The target was a bacterial anti-sigma factor antagonist, with this sequence: MEMKPRMVGNVAVLAITGRLDANTVPPVQQWLEQATGAPGARVLVDLSETTFVDSTALATLVSALKRCQQGQGEFALCGLRRPVLMIFELTRLDKAFTIFVDADHALSVLNA

The starting design was a 71-residue minibinder: SPLKERLERIKRRVERAERRVPRGDFPGQLMIRLLYIIVRDVEARVDDPGKRREVRRFLNAADTLLGFLEN

Backbone model:
Amino acid sequence: MEMKPRMVGNVAVLAITGRLDANTVPPVQQWLEQATGAPGARVLVDLSETTFVDSTALATLVSALKRCQQGQGEFALCGLRRPVLMIFELTRLDKAFTIFVDADHALSVLNA
Amino acid sequence: SPLKERLERIKRRVERAERRVPRGDFPGQLMIRLLYIIVRDVEARVDDPGKRREVRRFLNAADTLLGFLEN
């Protein structure tokens, strides 16, 4: 698993490559806790290179969403490939998140 | 075992939270659903000494979600 943080305007973007699971989640969780902790935080997680998520990954993303909401921020996902999207659909978590097709679409909205 | 005891405490917290989350609270209901998935993932692993680190991470994830539900 690799993670690549970047800033695009006021949006903190984290791209995740590979498996996000109980063995790989800690550095992602730490980054998200910091990025979503500020008032008005705008955070995008790019899952376009993510190949698998487990329940620790889902919990980490839900927790980041809740922290953004508490700070009146915005949290979005993008680029869910079919295997990962199916996990979100089966858990109905696709309905909890704002999901964009790719980072360009997400950033055009979040930086507007 | 300490991890099994922690799991049982987590399960009781999930059951209490489930009774308190209104049926119309869609985000709360989704968190409850995810908590039950996490409990199943722990139950599948908790008796395997080689998976103790994974189990702790699943339980930590459940603790965090429960914190949001319990305020």

All structures here were computed, and each effect on binding was predicted from the modelled interface rather than measured.

The first trial, L34Q in the binder's second helix, was predicted to diminish binding sharply. The leucine had rested against S55, L58 and A59 on a target helix, and with glutamine the binder could not be placed reliably. A polar amide probably suited this largely nonpolar patch poorly.

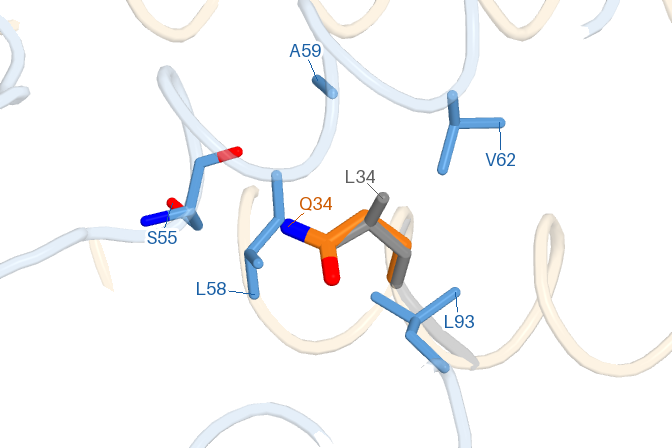
L34Q, overlaid on the earlier design's pose near target S55, L58 and A59, with the old side chain gray, the new one orange and target residues blue. Dashes in these pictures mark polar contacts in a single prediction; only those that persist from model to model count as bonds in the text.

With R57P, in the binder's third helix, predicted affinity was far lower. The arginine had hydrogen-bonded to the backbone of target loop residues A22 and N23 and lain against A22 and P26. Proline instead met target R67 in a changed pose. It cannot donate those bonds, and it may also have distorted the helix.

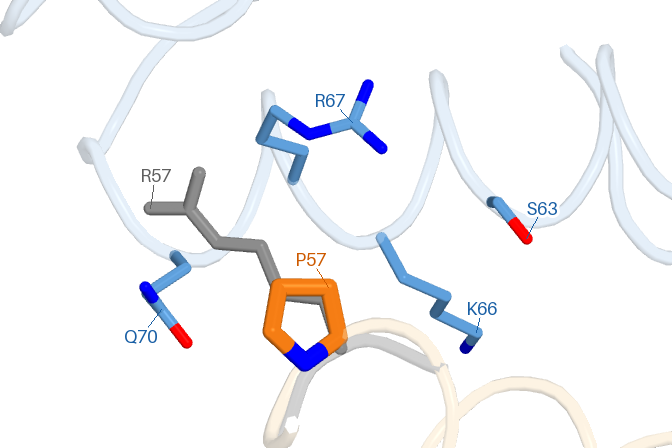
R57P, with the old binder overlaid on the new pose, near target S63, K66, R67 and Q70.

R57K, at the same position, gave much lower predicted affinity. Lysine kept the positive charge and the contacts with target A22 and P26 but lost the backbone hydrogen bonds. This suggested that arginine's branched, hydrogen-bonding tip mattered more than charge alone.

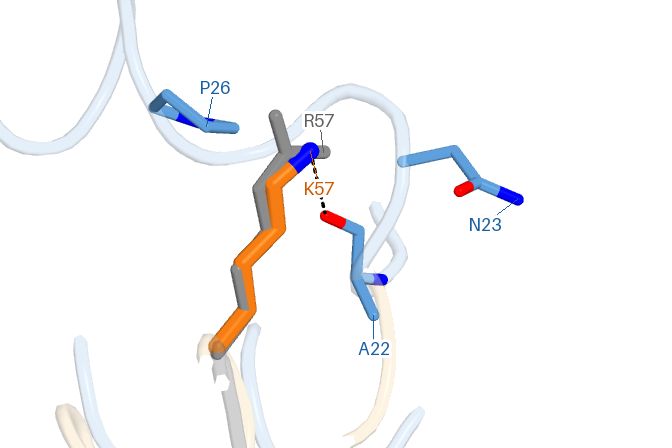
R57K beside target A22, N23 and P26.

The substitution E54P, also in the third helix, was predicted to diminish binding greatly. Glutamate had leaned on target A22, whereas proline only grazed A22 and N23. Binder L34 gained a contact with target V62, but proline's tendency to disrupt helices may have outweighed it.

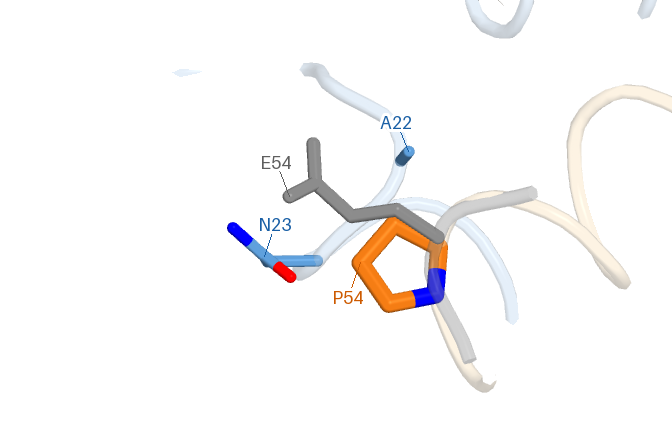
E54P beside target A22 and N23.

Near the end of that helix, F68D left predicted affinity far lower. The ring had covered target S63, K66, R67 and Q70, and the aspartate variant had no dependable placement. Despite its positive charges, this stretch of the target seemed to favor a broad nonpolar face over a short acid.

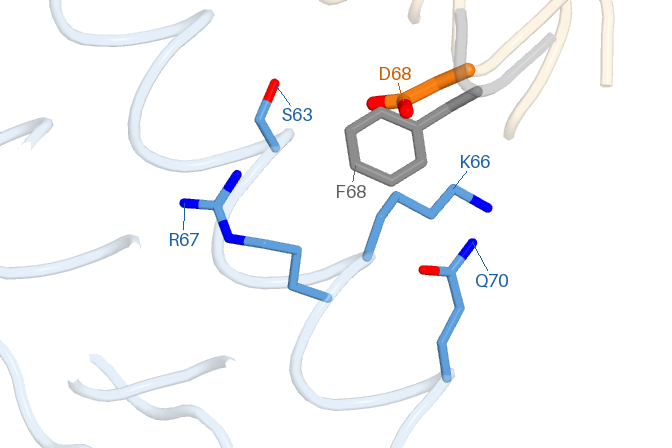
F68D with target S63, K66, R67 and Q70.

R33N, in the second helix, was predicted to boost binding. Arginine had hydrogen-bonded to the backbone of target L90, but it also pressed against target R92, another positive charge. Asparagine made no lasting contact, while binder F26 gained one with R92. Relief of the repulsion was plausibly worth more than the lost bond, and this variant became the working design.

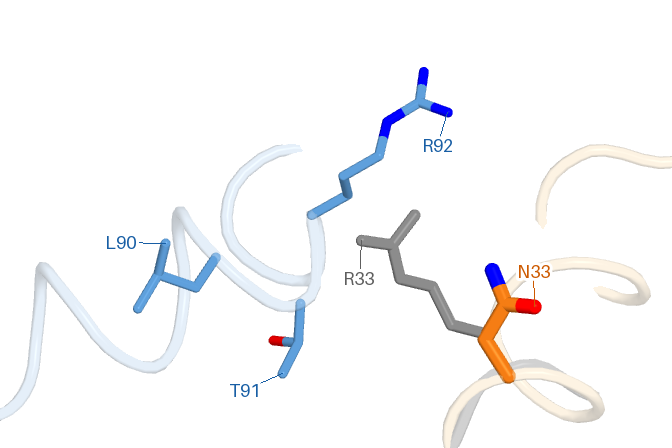
R33N near target L90, T91 and R92.

On that background, E54R gave far lower predicted affinity. Glutamate had touched target A22 and N23, whereas arginine kept only A22, and binder F26 parted from target R92. An added positive charge one turn from binder R57 may have been unfavorable, though the contacts alone did not explain so large a drop.

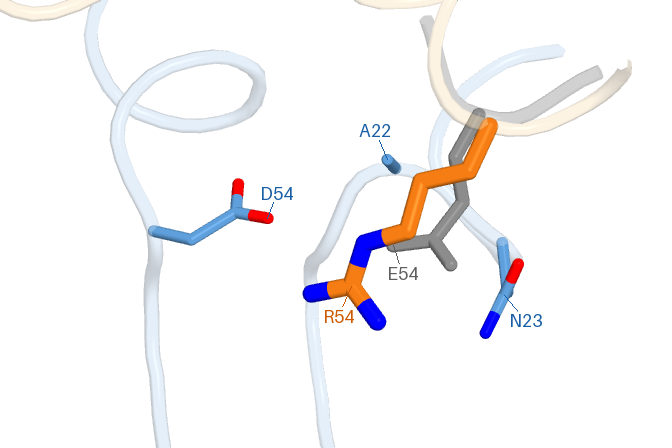
E54R near target A22, N23 and D54.

M31I, in the second helix, left predicted affinity essentially unchanged. Methionine had reached target V62 and K66, while isoleucine touched only V62, and binder F26 again lost target R92. Those lost contacts therefore appeared dispensable. The working design kept methionine.

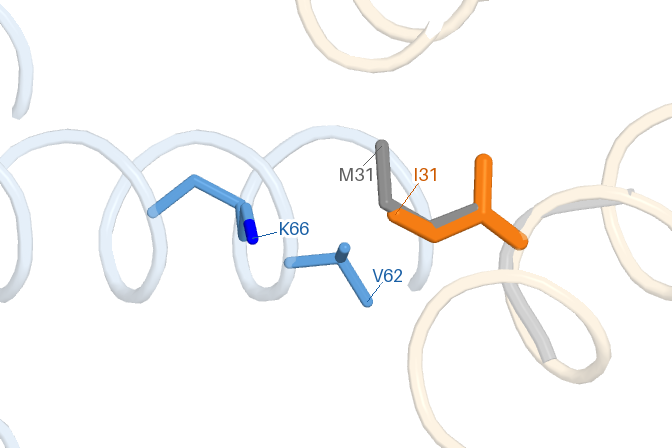
M31I with target V62 and K66.

The next trial, L34Y, was predicted to diminish binding severely. In the working design, leucine nestled among target S55, L58, A59 and V62, but with tyrosine no convincing arrangement emerged. The larger ring and its hydroxyl probably did not fit that space.

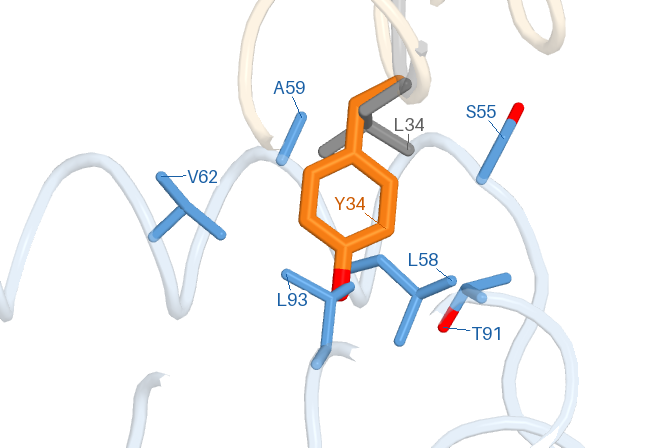
L34Y, overlaid on the earlier design's pose, near target S55, L58, A59 and V62.

Predicted affinity was lower with F58R, in the third helix. Phenylalanine had lain against target A22 and T56. Arginine kept A22 and traded T56 for a salt bridge with target D54, while binder I38 reached target S55. However, binder E54 lost its contacts with the target loop, and binder R57 its hydrogen bond to A22. The new charge pair apparently did not repay these losses.

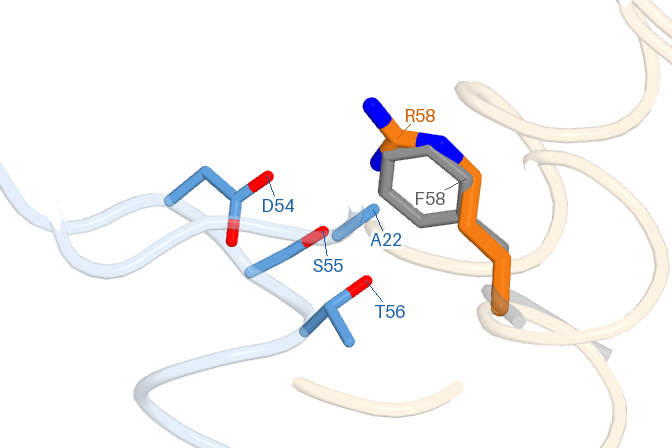
F58R among target A22, D54, S55 and T56.

I37Y, in the second helix, made predicted affinity much lower. Isoleucine had only brushed target S55 and T91. Tyrosine settled against T91, and binder F26 lost target R92. Crowding was possible, but the contacts offered no clear explanation.

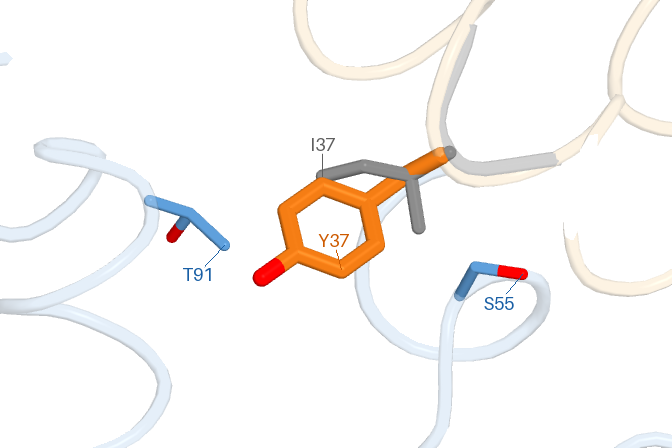
I37Y beside target S55 and T91.

F68Q was predicted to diminish binding substantially. Like the phenylalanine, glutamine touched target S63 and K66, and it added hydrogen bonds to the side chain and backbone of S63. It lost target Q70, however, and binder E54 lost target N23. Together with F68D, this suggested that polar groups were a poor exchange for the ring's broad surface.

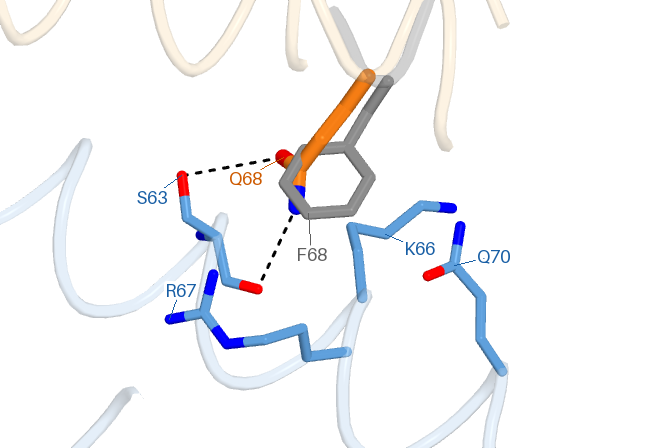
F68Q with target S63, K66, R67 and Q70.

For D41L, in the second helix, predicted affinity was far lower. Aspartate had hydrogen-bonded to target S55, and with leucine the binder's position became uncertain. Leucine's side chain cannot accept a hydrogen bond, so the substitution probably removed a polar anchor.

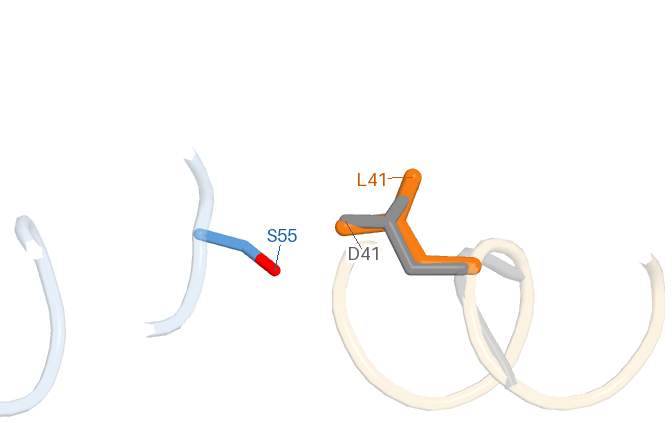
D41L, overlaid on the earlier design's pose, beside target S55.

Earlier in that helix, L30Q was predicted to diminish binding greatly. Leucine had rested on target R92 and L93. Glutamine stayed against R92 and hydrogen-bonded to its backbone but lost L93. Elsewhere, binder I37 gained target T91 and binder E54 lost target N23. The nonpolar contact between the leucines seemed more valuable than the new bond.

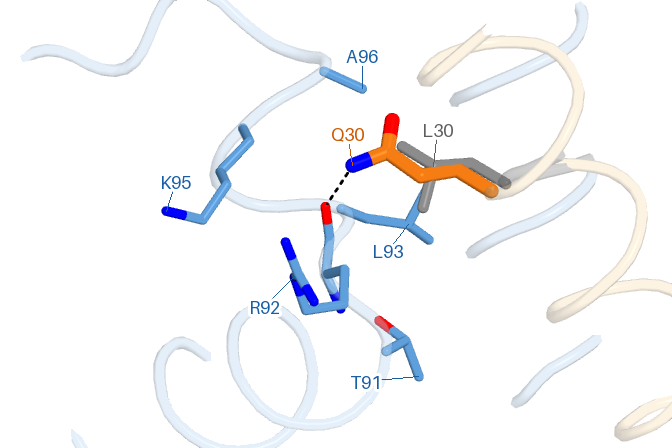
L30Q near target T91, R92 and L93.

L65F, in the binder's third helix, produced much lower predicted affinity. Leucine had sat against target A59 and V62, and the phenylalanine variant found no well-defined binding mode. A rigid ring was probably too bulky where these helices met.

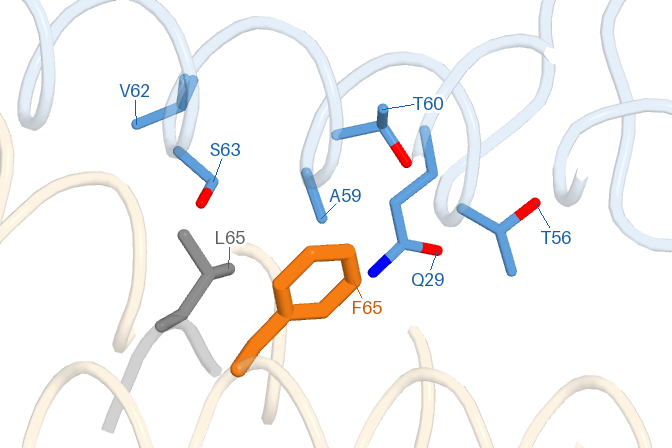
Binder L65F near target A59, T60, V62 and S63.

P27L, near the start of the second helix, raised predicted affinity. Proline had made no consistent contact, whereas leucine reached target L65 and K66, although binder F26 let go of target R92. Leucine likely extended the nonpolar interface, since even lysine offers a hydrocarbon stem to lie against. The substitution joined R33N in the working design.

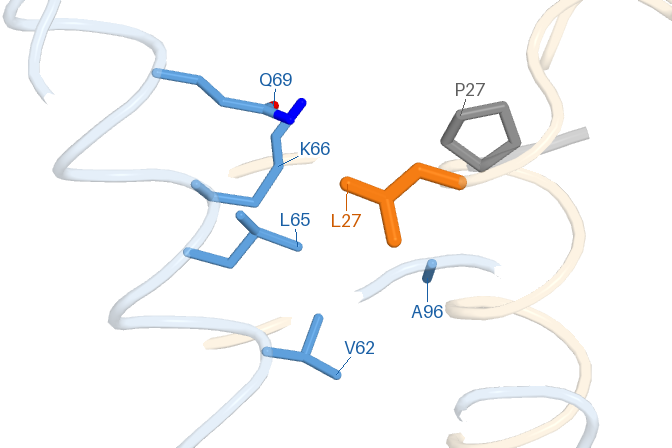
P27L near target V62, L65, K66 and Q69.

The binder substitution L65Y was predicted to diminish binding steeply. Tyrosine kept target A59, lost V62, and hydrogen-bonded to Q29, T60 and the backbone of T56. Contacts also shifted elsewhere: binder D25 formed a salt bridge with target K66, binder F26 moved from target K95 to A96, binder M31 exchanged target K66 for A59, and binder L30 lost target R92. As with phenylalanine, the ring may have pushed the binder out of its better fit.

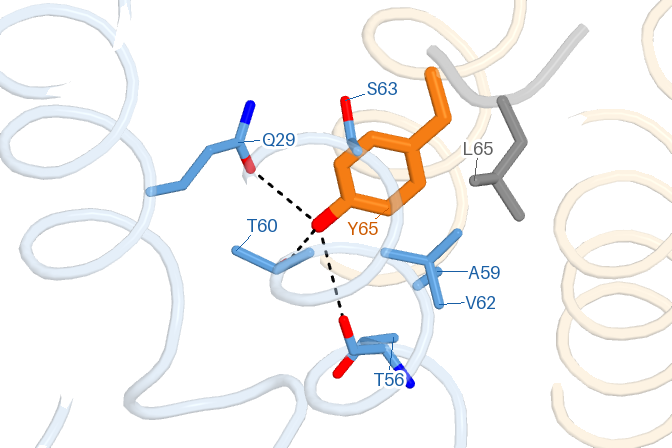
Binder L65Y among target Q29, T56, A59, T60 and V62.

With L34T, predicted affinity was lower. Threonine retained target L58 and A59 but not S55, which binder I37 and I38 now touched. Binder F58 gained target D54, and binder M31 lost target K66. Being small, threonine was perhaps easier to accommodate than glutamine or tyrosine, while still filling the site less well than leucine.

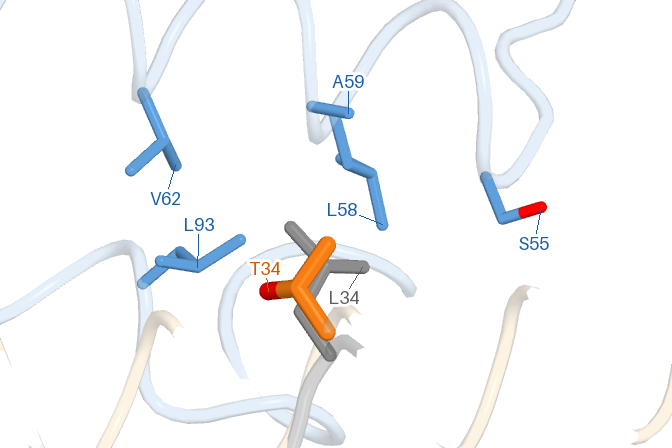
L34T near target S55, L58 and A59.

The best design overall carried R33N and P27L, and its predicted affinity was far higher than that of the start, with a confidently modelled interface. Its sequence was: SPLKERLERIKRRVERAERRVPRGDFLGQLMINLLYIIVRDVEARVDDPGKRREVRRFLNAADTLLGFLEN

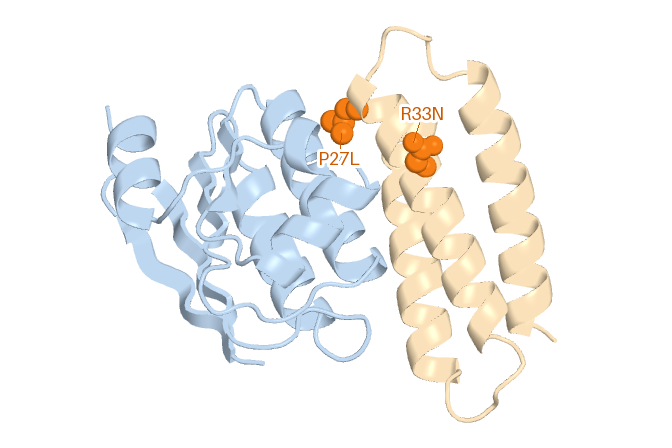
The final complex, with the target pale blue, the binder pale orange, and the substituted side chains L27 and N33 as orange spheres.

Taken together, the predictions favored a nonpolar core of well-matched size: leucines at binder positions 34 and 65 against the target helix bearing A59 and V62, at 30 against target L93, and at 27 against target L65 and K66. They preferred phenylalanine at binder positions 58 and 68 and accepted methionine or isoleucine at 31. Around that core, they favored binder D41 bonding to target S55, and binder R57 bonding to the backbone at target A22 with binder E54 alongside. Facing target R92, neutral asparagine at binder position 33 fared better than arginine. They argued against aromatic rings at binder positions 34, 37 and 65, proline at 54 or 57, and giving up nonpolar contact for a new hydrogen bond or salt bridge.